Substitutions in a nanobody designed against 4a-hydroxytetrahydrobiopterin dehydratase

The target was 4a-hydroxytetrahydrobiopterin dehydratase from Gammaproteobacteria.

Target sequence: MAISDLSFQSDPITVRIKPPQLDSFLPELSEWQIEGLSIASLVRDFRCDNFLGAMALAEKVSALAEKYNHHPELTITWGNLRVSWWTHTASGITSNDVYMAHQCDLMVQDN

Starting nanobody, numbered sequentially along the chain: QVQLQESGGGLVQAGGSLRLSCTTSGFTFEYYIMSWFRQAPGEEREFVGEISPSGSYTRYADSVKGRFTISRDNAKNTFYLQMNSLKTEDTAVYYCARANRLRGSRNPKGADPWGQGTQVTVSS

Computed backbone of the complex, before any changes:
């Protein structure tokens, strides 16, 4: 299954992504990391030119989050935006988090 | 709280076999690519191989391909390095590491945390 075949599921997901399914997406998530001790999340750092650049990118990610009603943790420092996705109702990473990570990647490519 | 512990190192004759284990705790092991690295005296740590979260995909350095096999047991939070046809140039401290990228990393800086290492010595 390719990452582009995923669709966002609007109903709450309570089951974390299974390792075989996660394996199928690894080649397409090369800029993302898994972080977290008890609750794992998908994390990417986006380098920017300055603080305003990071803020502008954060606003674009925010618009994406509002469109799907699924929201990340955002950390802005000078020249960097860190984006973290996880699903609260599953206490971890679901297919929706993979979907949102992919949407973030597409958004940056189209700039 | 996150811990990785290697075991199974030792002295072995060239042409022999050895199996290393890495036991982990403190994180959701099944979500992570896990990697083996090694370091000879005075050299940088070099990539040996890695295994995907489910175990369905493995990747190896050219120098060990065909001789080394990585496997994992997610129920036991443990993964393994089976080393066959050992050569004297395989002598090194072997480290297990959690990859901080979904794709994994041949660069040691892309892995955190690390185990304490286990010595493998291959005699001629």
């Amino acid at each position: 299954m390719a990452i582009s075949d995923l669709s966002f599921q609007s109903d709450p997901i309570t089951v974390r992504i299974k390792p075989p399914q996660l394996d199928s997406f690894l080649p397409e998530l090369s800029e993302w990391q898994i972080e977290g001790l008890s609750i794992a999340s998908l994390v990417r750092d986006f380098r920017c030119d300055n603080f305003l650049g990071a803020m502008a990118l954060a606003e674009k990610v925010s618009a994406l989050a509002e469109k799907y009603n699924h929201h990340p943790e955002l950390t802005i420092t000078w020249g960097n935006l860190r984006v973290s996705w996880w699903t609260h109702t599953a206490s971890g990473i679901t297919s929706n988090d993979v979907y949102m990570a992919h949407q973030c990647d597409l958004m940056v490519q189209d700039n | 709280q996150v811990q990785l512990q290697e075991s199974g190192g030792g002295l072995v004759q060239a042409g022999g076999s050895l199996r290393l284990s890495c036991t982990t705790s403190g994180f959701t092991f099944e979500y992570y690519i896990m990697s083996w690295f090694r370091q000879a005296p005075g050299e940088e740590r070099e990539f040996v191989g890695e295994i995907s979260p489910s175990g369905s995909y493995t990747r190896y350095a050219d120098s060990v391909k065909g001789r080394f096999t990585i496997s994992r047991d997610n129920a036991k939070n443990t993964f393994y390095l089976q080393m066959n046809s050992l050569k004297t140039e395989d002598t090194a401290v072997y480290y297990c590491a959690r990859a901080n990228r979904l794709r994994g990393s041949r660069n040691p800086k892309g892995a955190d945390p690390w185990g304490q290492g286990t010595q493998v010595t291959v005699s001629s």

All structures and effects of substitutions described here were computational predictions, not measurements.

The first round introduced S54A in CDR2 of the binder, where serine lay against target P19 and P20 and hydrogen-bonded to target D23 through both its side chain and its backbone. The substitution was predicted to be advantageous, and the variant became the parent, the design on which the next round was built. Alanine lost the side-chain bond but kept the other contacts. Binder S56 gained a backbone hydrogen bond to D23, and binder R103 a salt bridge to target E31. A small methyl group may have let the loop settle better against this helix.

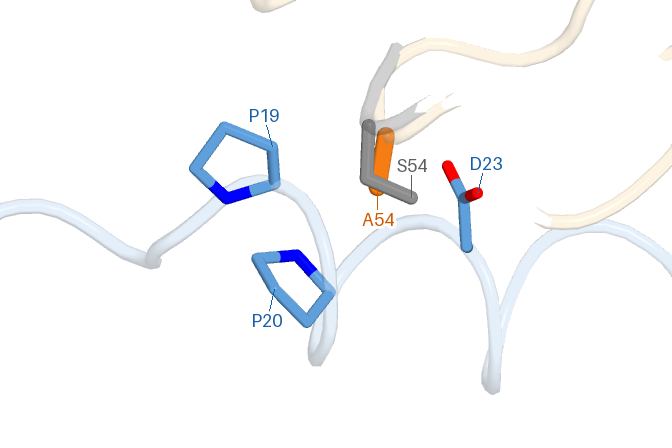
S54A beside target P19, P20 and D23, with the old side chain in gray, the new one in orange and target residues in blue. In every panel, a dashed line is a polar contact in that particular model; the text counts only contacts that most of the models share.

Round 2 tested S52E at another CDR2 serine that hydrogen-bonded to target D23. This was predicted to be severely damaging, and serine was kept. The complex could not be modelled with confidence, so no new contacts could be assigned. A longer, negatively charged side chain next to an aspartate probably brought both crowding and repulsion.

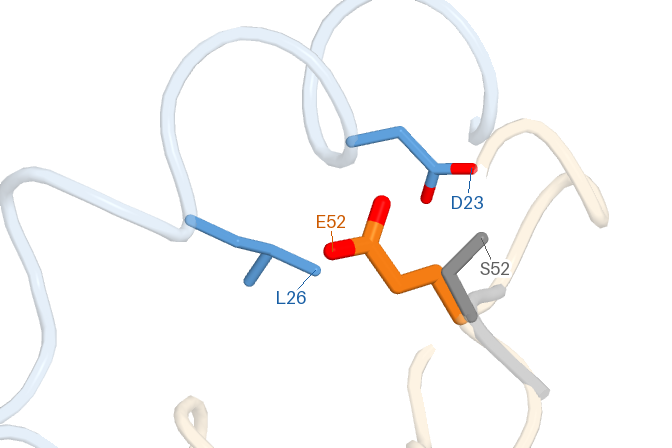
S52E with target D23 and L26.

In round 3, Y32F removed the hydroxyl from a CDR1 tyrosine that rested against target I34. The change was predicted to be tolerated, with no clear gain, and was not carried forward. Phenylalanine preserved the I34 contact, suggesting that the ring was sufficient there. The salt bridge between binder R103 and target E31 disappeared without evident cost.

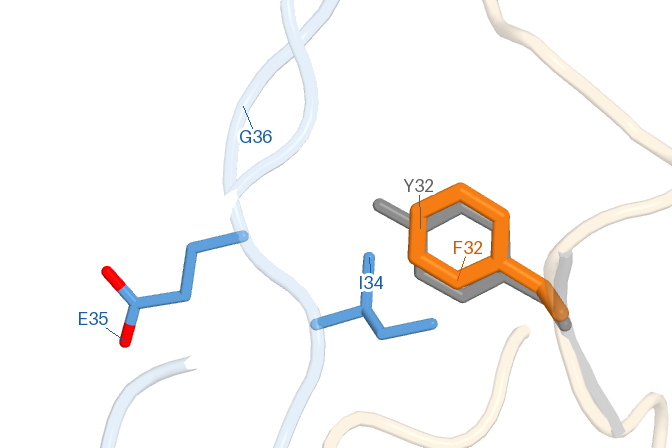
Y32F with target I34, E35 and G36.

Round 4 made R101Q in CDR3, where arginine only grazed target W32 and Q33. Predicted to be damaging, it left the parent unchanged. Glutamine retained just a marginal contact with Q33, and binder Y31 lost a hydrogen bond to the backbone of target I17. The reach or charge of arginine may have mattered, although such sparse contacts did not establish a cause.

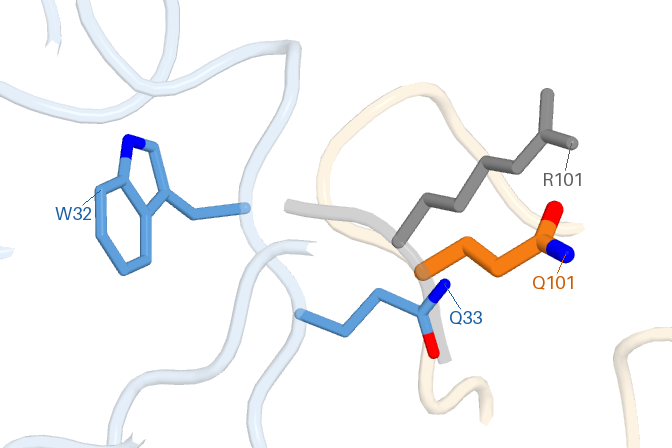
R101Q near target W32 and Q33.

G110D, in round 5, replaced a CDR3 glycine that had no stable contact with the target. It was predicted to be advantageous and joined S54A in the parent. Aspartate made no stable contact either, so the interface did not explain the gain. One possibility was that replacing a flexible glycine restricted the shape of the loop.

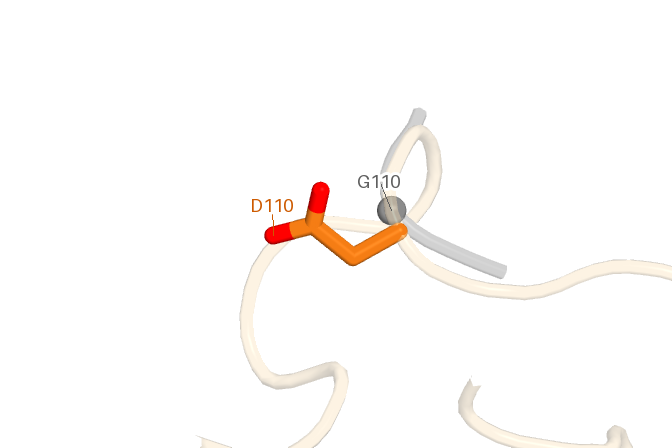
G110D, with no target residue close enough to be drawn.

Round 6 examined E30V in CDR1, where glutamate lay against target P19. Valine was predicted to be damaging and was discarded. It still touched P19, leaving no lost contact to account for the result. Its branched, nonpolar side chain may have suited the loop less well.

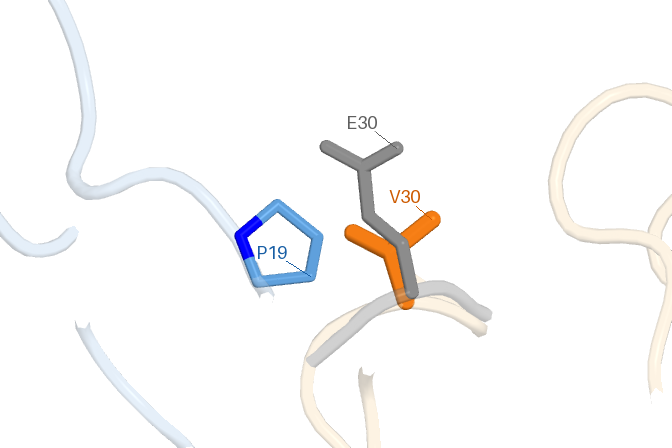
E30V beside target P19.

Round 7 returned to CDR2 with A54Y, at the alanine that touched target P19, P20 and D23 and bonded to D23 through its backbone. The predicted effect was damaging, so alanine stayed. Tyrosine kept the backbone bond but no longer touched P20. Binder P53 parted from target L22 and binder Y32 from target I34, although binder R103 gained a backbone hydrogen bond with target S30. The large ring probably shifted the binder against the helix.

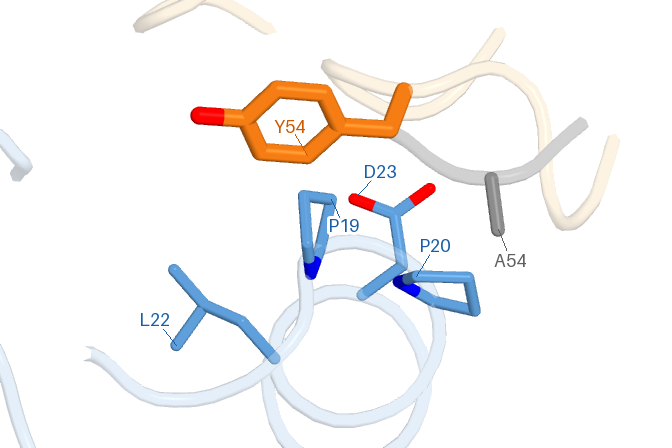
A54Y with target P19, P20, L22 and D23.

In round 8, A54F replaced the same alanine, again facing target P19, P20 and D23. This substitution was predicted to be severely damaging and was also dropped. Phenylalanine maintained the local contacts, but binder P53 again separated from target L22. Both aromatic variants pointed to limited room at position 54, though the contacts did not show why phenylalanine fared worse.

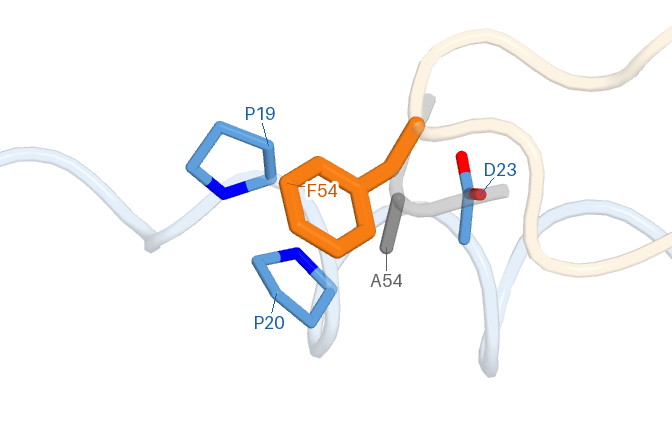
A54F with target P19, P20 and D23.

Round 9 introduced Y57I at a CDR2 tyrosine that leaned on target L26. Isoleucine was predicted to be advantageous and was added to the parent. It only brushed target D23 and L26, while binder Y31 gained a hydrogen bond to the backbone of target I93. Less bulk beside the helix may have allowed a better fit elsewhere, outweighing the reduced local contact.

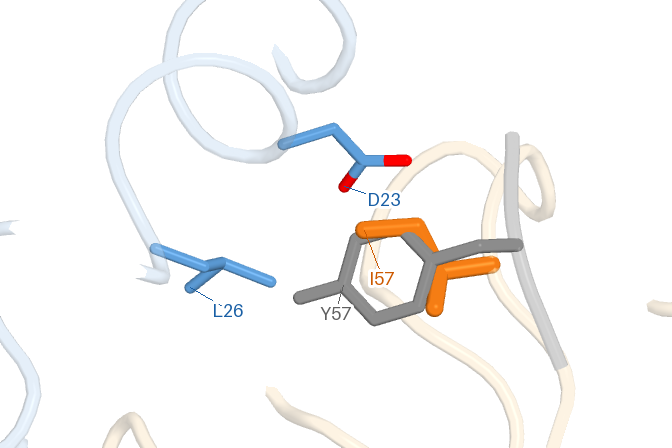
Y57I near target D23 and L26.

Round 10 tested Y31F in CDR1. This tyrosine contacted target R16, I17, I34, A40 and I93 and hydrogen-bonded to the I93 backbone. Removing its hydroxyl was predicted to be damaging, and tyrosine was retained. Phenylalanine touched target R16, I17 and L22, having lost the hydrogen bond and the contacts with I34, A40 and I93. The hydroxyl therefore appeared to help hold the ring in place.

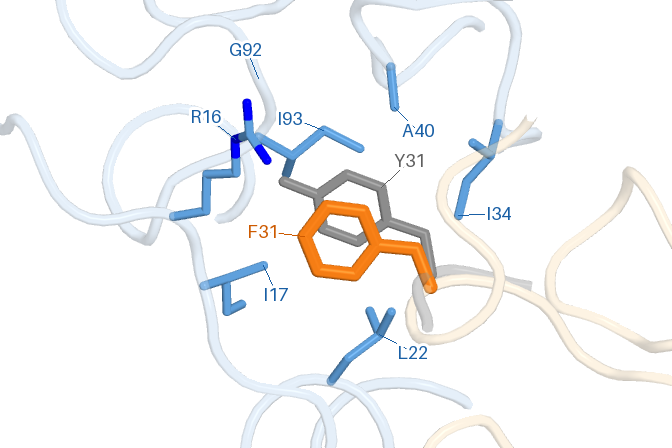
Y31F among target R16, I17, L22, I34, A40, G92 and I93.

P53G followed in round 11, at a CDR2 proline that sat against target P19 and L22. It was predicted to be damaging and was not adopted. Glycine exchanged those contacts for a backbone hydrogen bond to target D23. Binder Y31 also moved, leaving target R16 for P19 and L22 and switching its hydrogen bond from the I93 backbone to that of I17. Proline probably supplied nonpolar surface and loop rigidity that glycine could not.

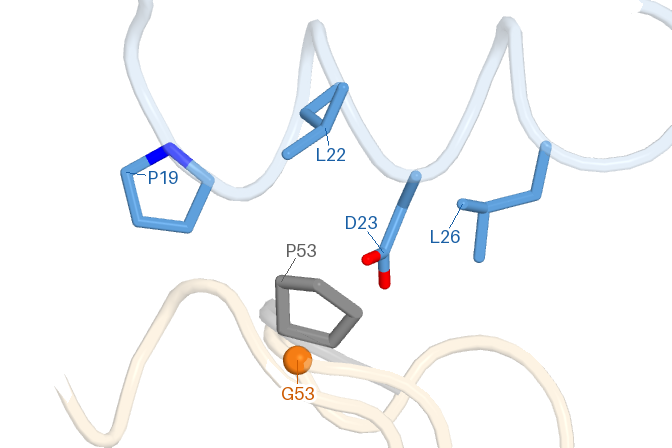
P53G with target P19, L22, D23 and L26.

Round 12 repeated Y32F, at the tyrosine touching target I34, in a parent that now carried S54A, Y57I and G110D. Here it was predicted to be advantageous and was kept. Phenylalanine again held the I34 contact. Binder Y31 moved from target R16 to L22 and bonded to the backbone of I17 in place of I93. A backbone hydrogen bond formed between binder R103 and target S30, while one between binder N100 and target I34 was lost. A similar Y31 shift had accompanied the damaging P53G, so that movement was not a sufficient explanation. The contrast with round 3 suggested that the value of Y32F depended on the surrounding sequence.

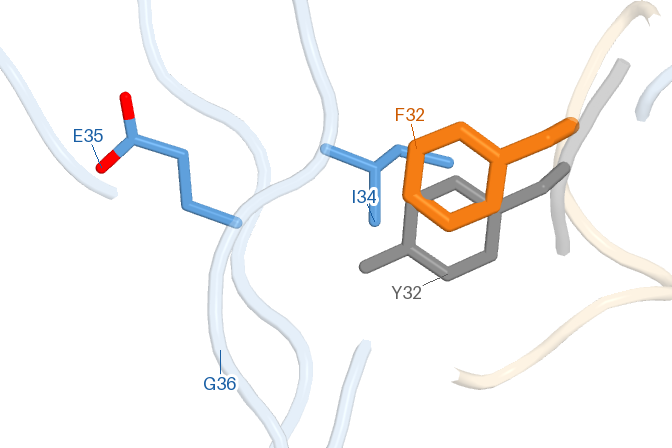
Y32F beside target I34, E35 and G36.

In round 13, R103L replaced a CDR3 arginine that touched target S30, shared a backbone hydrogen bond with it and formed a salt bridge with target E31. Leucine was predicted to be damaging, and the parent stood. It still touched S30 but made neither polar interaction. Binder Y31 returned to its earlier arrangement, and binder N100 regained its bond with target I34. A nonpolar side chain seemed a poorer match for this acidic loop.

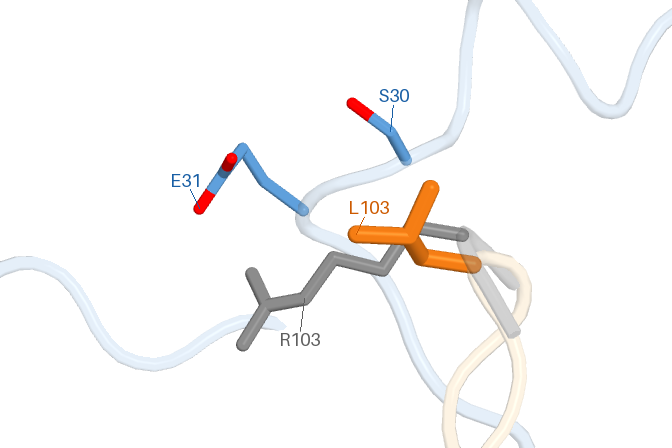
R103L with target S30 and E31.

Round 14 made A111H at a CDR3 position without persistent target contact. The substitution was predicted to be advantageous and entered the parent. Histidine likewise made no lasting contact, but binder L102 now reached target L22. Binder I33 lost contact with target L26, and binder R103 its backbone bond with target S30. The benefit was presumably indirect, perhaps arising from the conformation of CDR3.

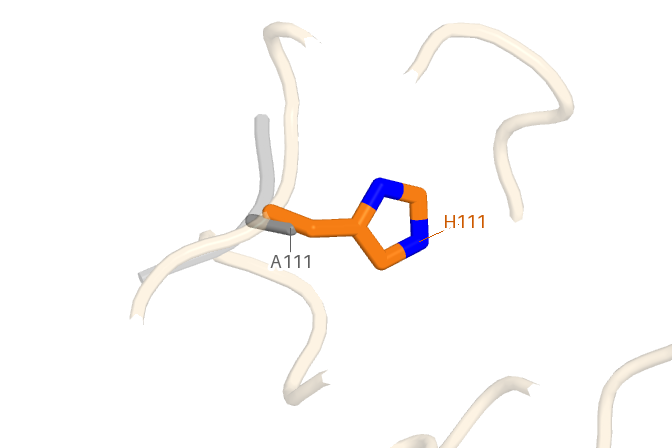
A111H, with no target residue near enough to be shown.

R103D, in round 15, reversed the charge of the arginine that lay against target S30 and paired with target E31. The reversal was predicted to be damaging, and arginine remained. Aspartate kept the S30 contact without the salt bridge, and binder R101 lost its packing against E31. Binder Y31 shifted back toward target R16 and the I93 backbone, while binder V2 met target L37. Together with R103L, this suggested a preference for positive charge near E31, although round 3 indicated that the salt bridge itself was not always needed.

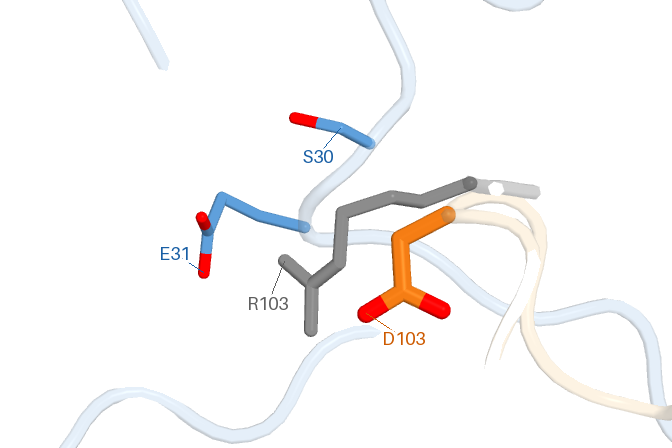
R103D with target S30 and E31.

Round 16 tested Y31K at the CDR1 tyrosine, which now contacted target I17, L22, I34, A40 and I93 and hydrogen-bonded to the I17 backbone. Lysine was predicted to be severely damaging and was rejected. It preserved the hydrogen bond but packed against only L22 and I34. Binder R101 also lost a salt bridge with target E31, and binder L102 its contact with target L22. A flexible, charged chain probably could not fill this largely hydrophobic site as the ring had.

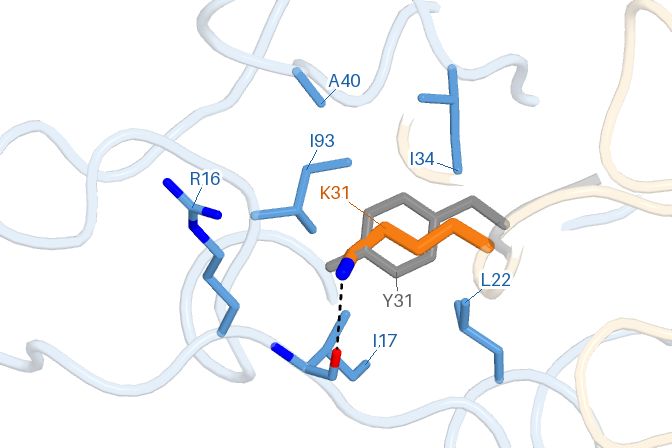
Y31K among target R16, I17, L22, I34, A40 and I93.

The best design was thus the parent from round 14, carrying Y32F, S54A, Y57I, G110D and A111H. Together these were predicted to be highly advantageous relative to the start, and the interface was modelled with confidence.

Final sequence: QVQLQESGGGLVQAGGSLRLSCTTSGFTFEYFIMSWFRQAPGEEREFVGEISPAGSITRYADSVKGRFTISRDNAKNTFYLQMNSLKTEDTAVYYCARANRLRGSRNPKDHDPWGQGTQVTVSS

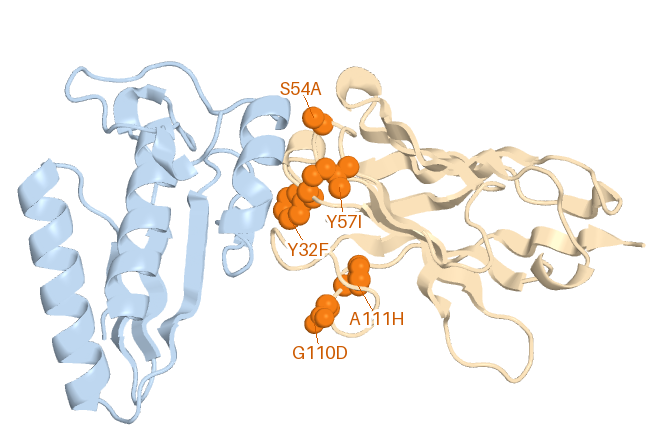
The final complex, with the target in pale blue, the binder in pale orange and side chains that differ from the start as orange spheres.

Overall, the predictions favored tyrosine at binder position 31, with its ring among target I17, L22, I34, A40 and I93 and its hydroxyl bonded to the target backbone. Position 32 placed an aromatic ring against target I34, with phenylalanine preferred in the later background. Along the target helix, the favored CDR2 was compact: S52 and S56 hydrogen-bonded to target D23, P53 rested on target L22, A54 fitted against target P19 and P20, and isoleucine was preferred to tyrosine at 57. In CDR3, arginines at 101 and 103 paired with target E31. Between them, L102, which was never varied, covered target L22, L26, L29, W32 and I34. Binder D110 and H111 were favored without stable target contact. The predictions argued most strongly against glutamate at 52, phenylalanine at 54 and lysine at 31. They also disfavored tyrosine at 54, phenylalanine at 31, glycine at 53, valine at 30 and each tested replacement of R101 or R103.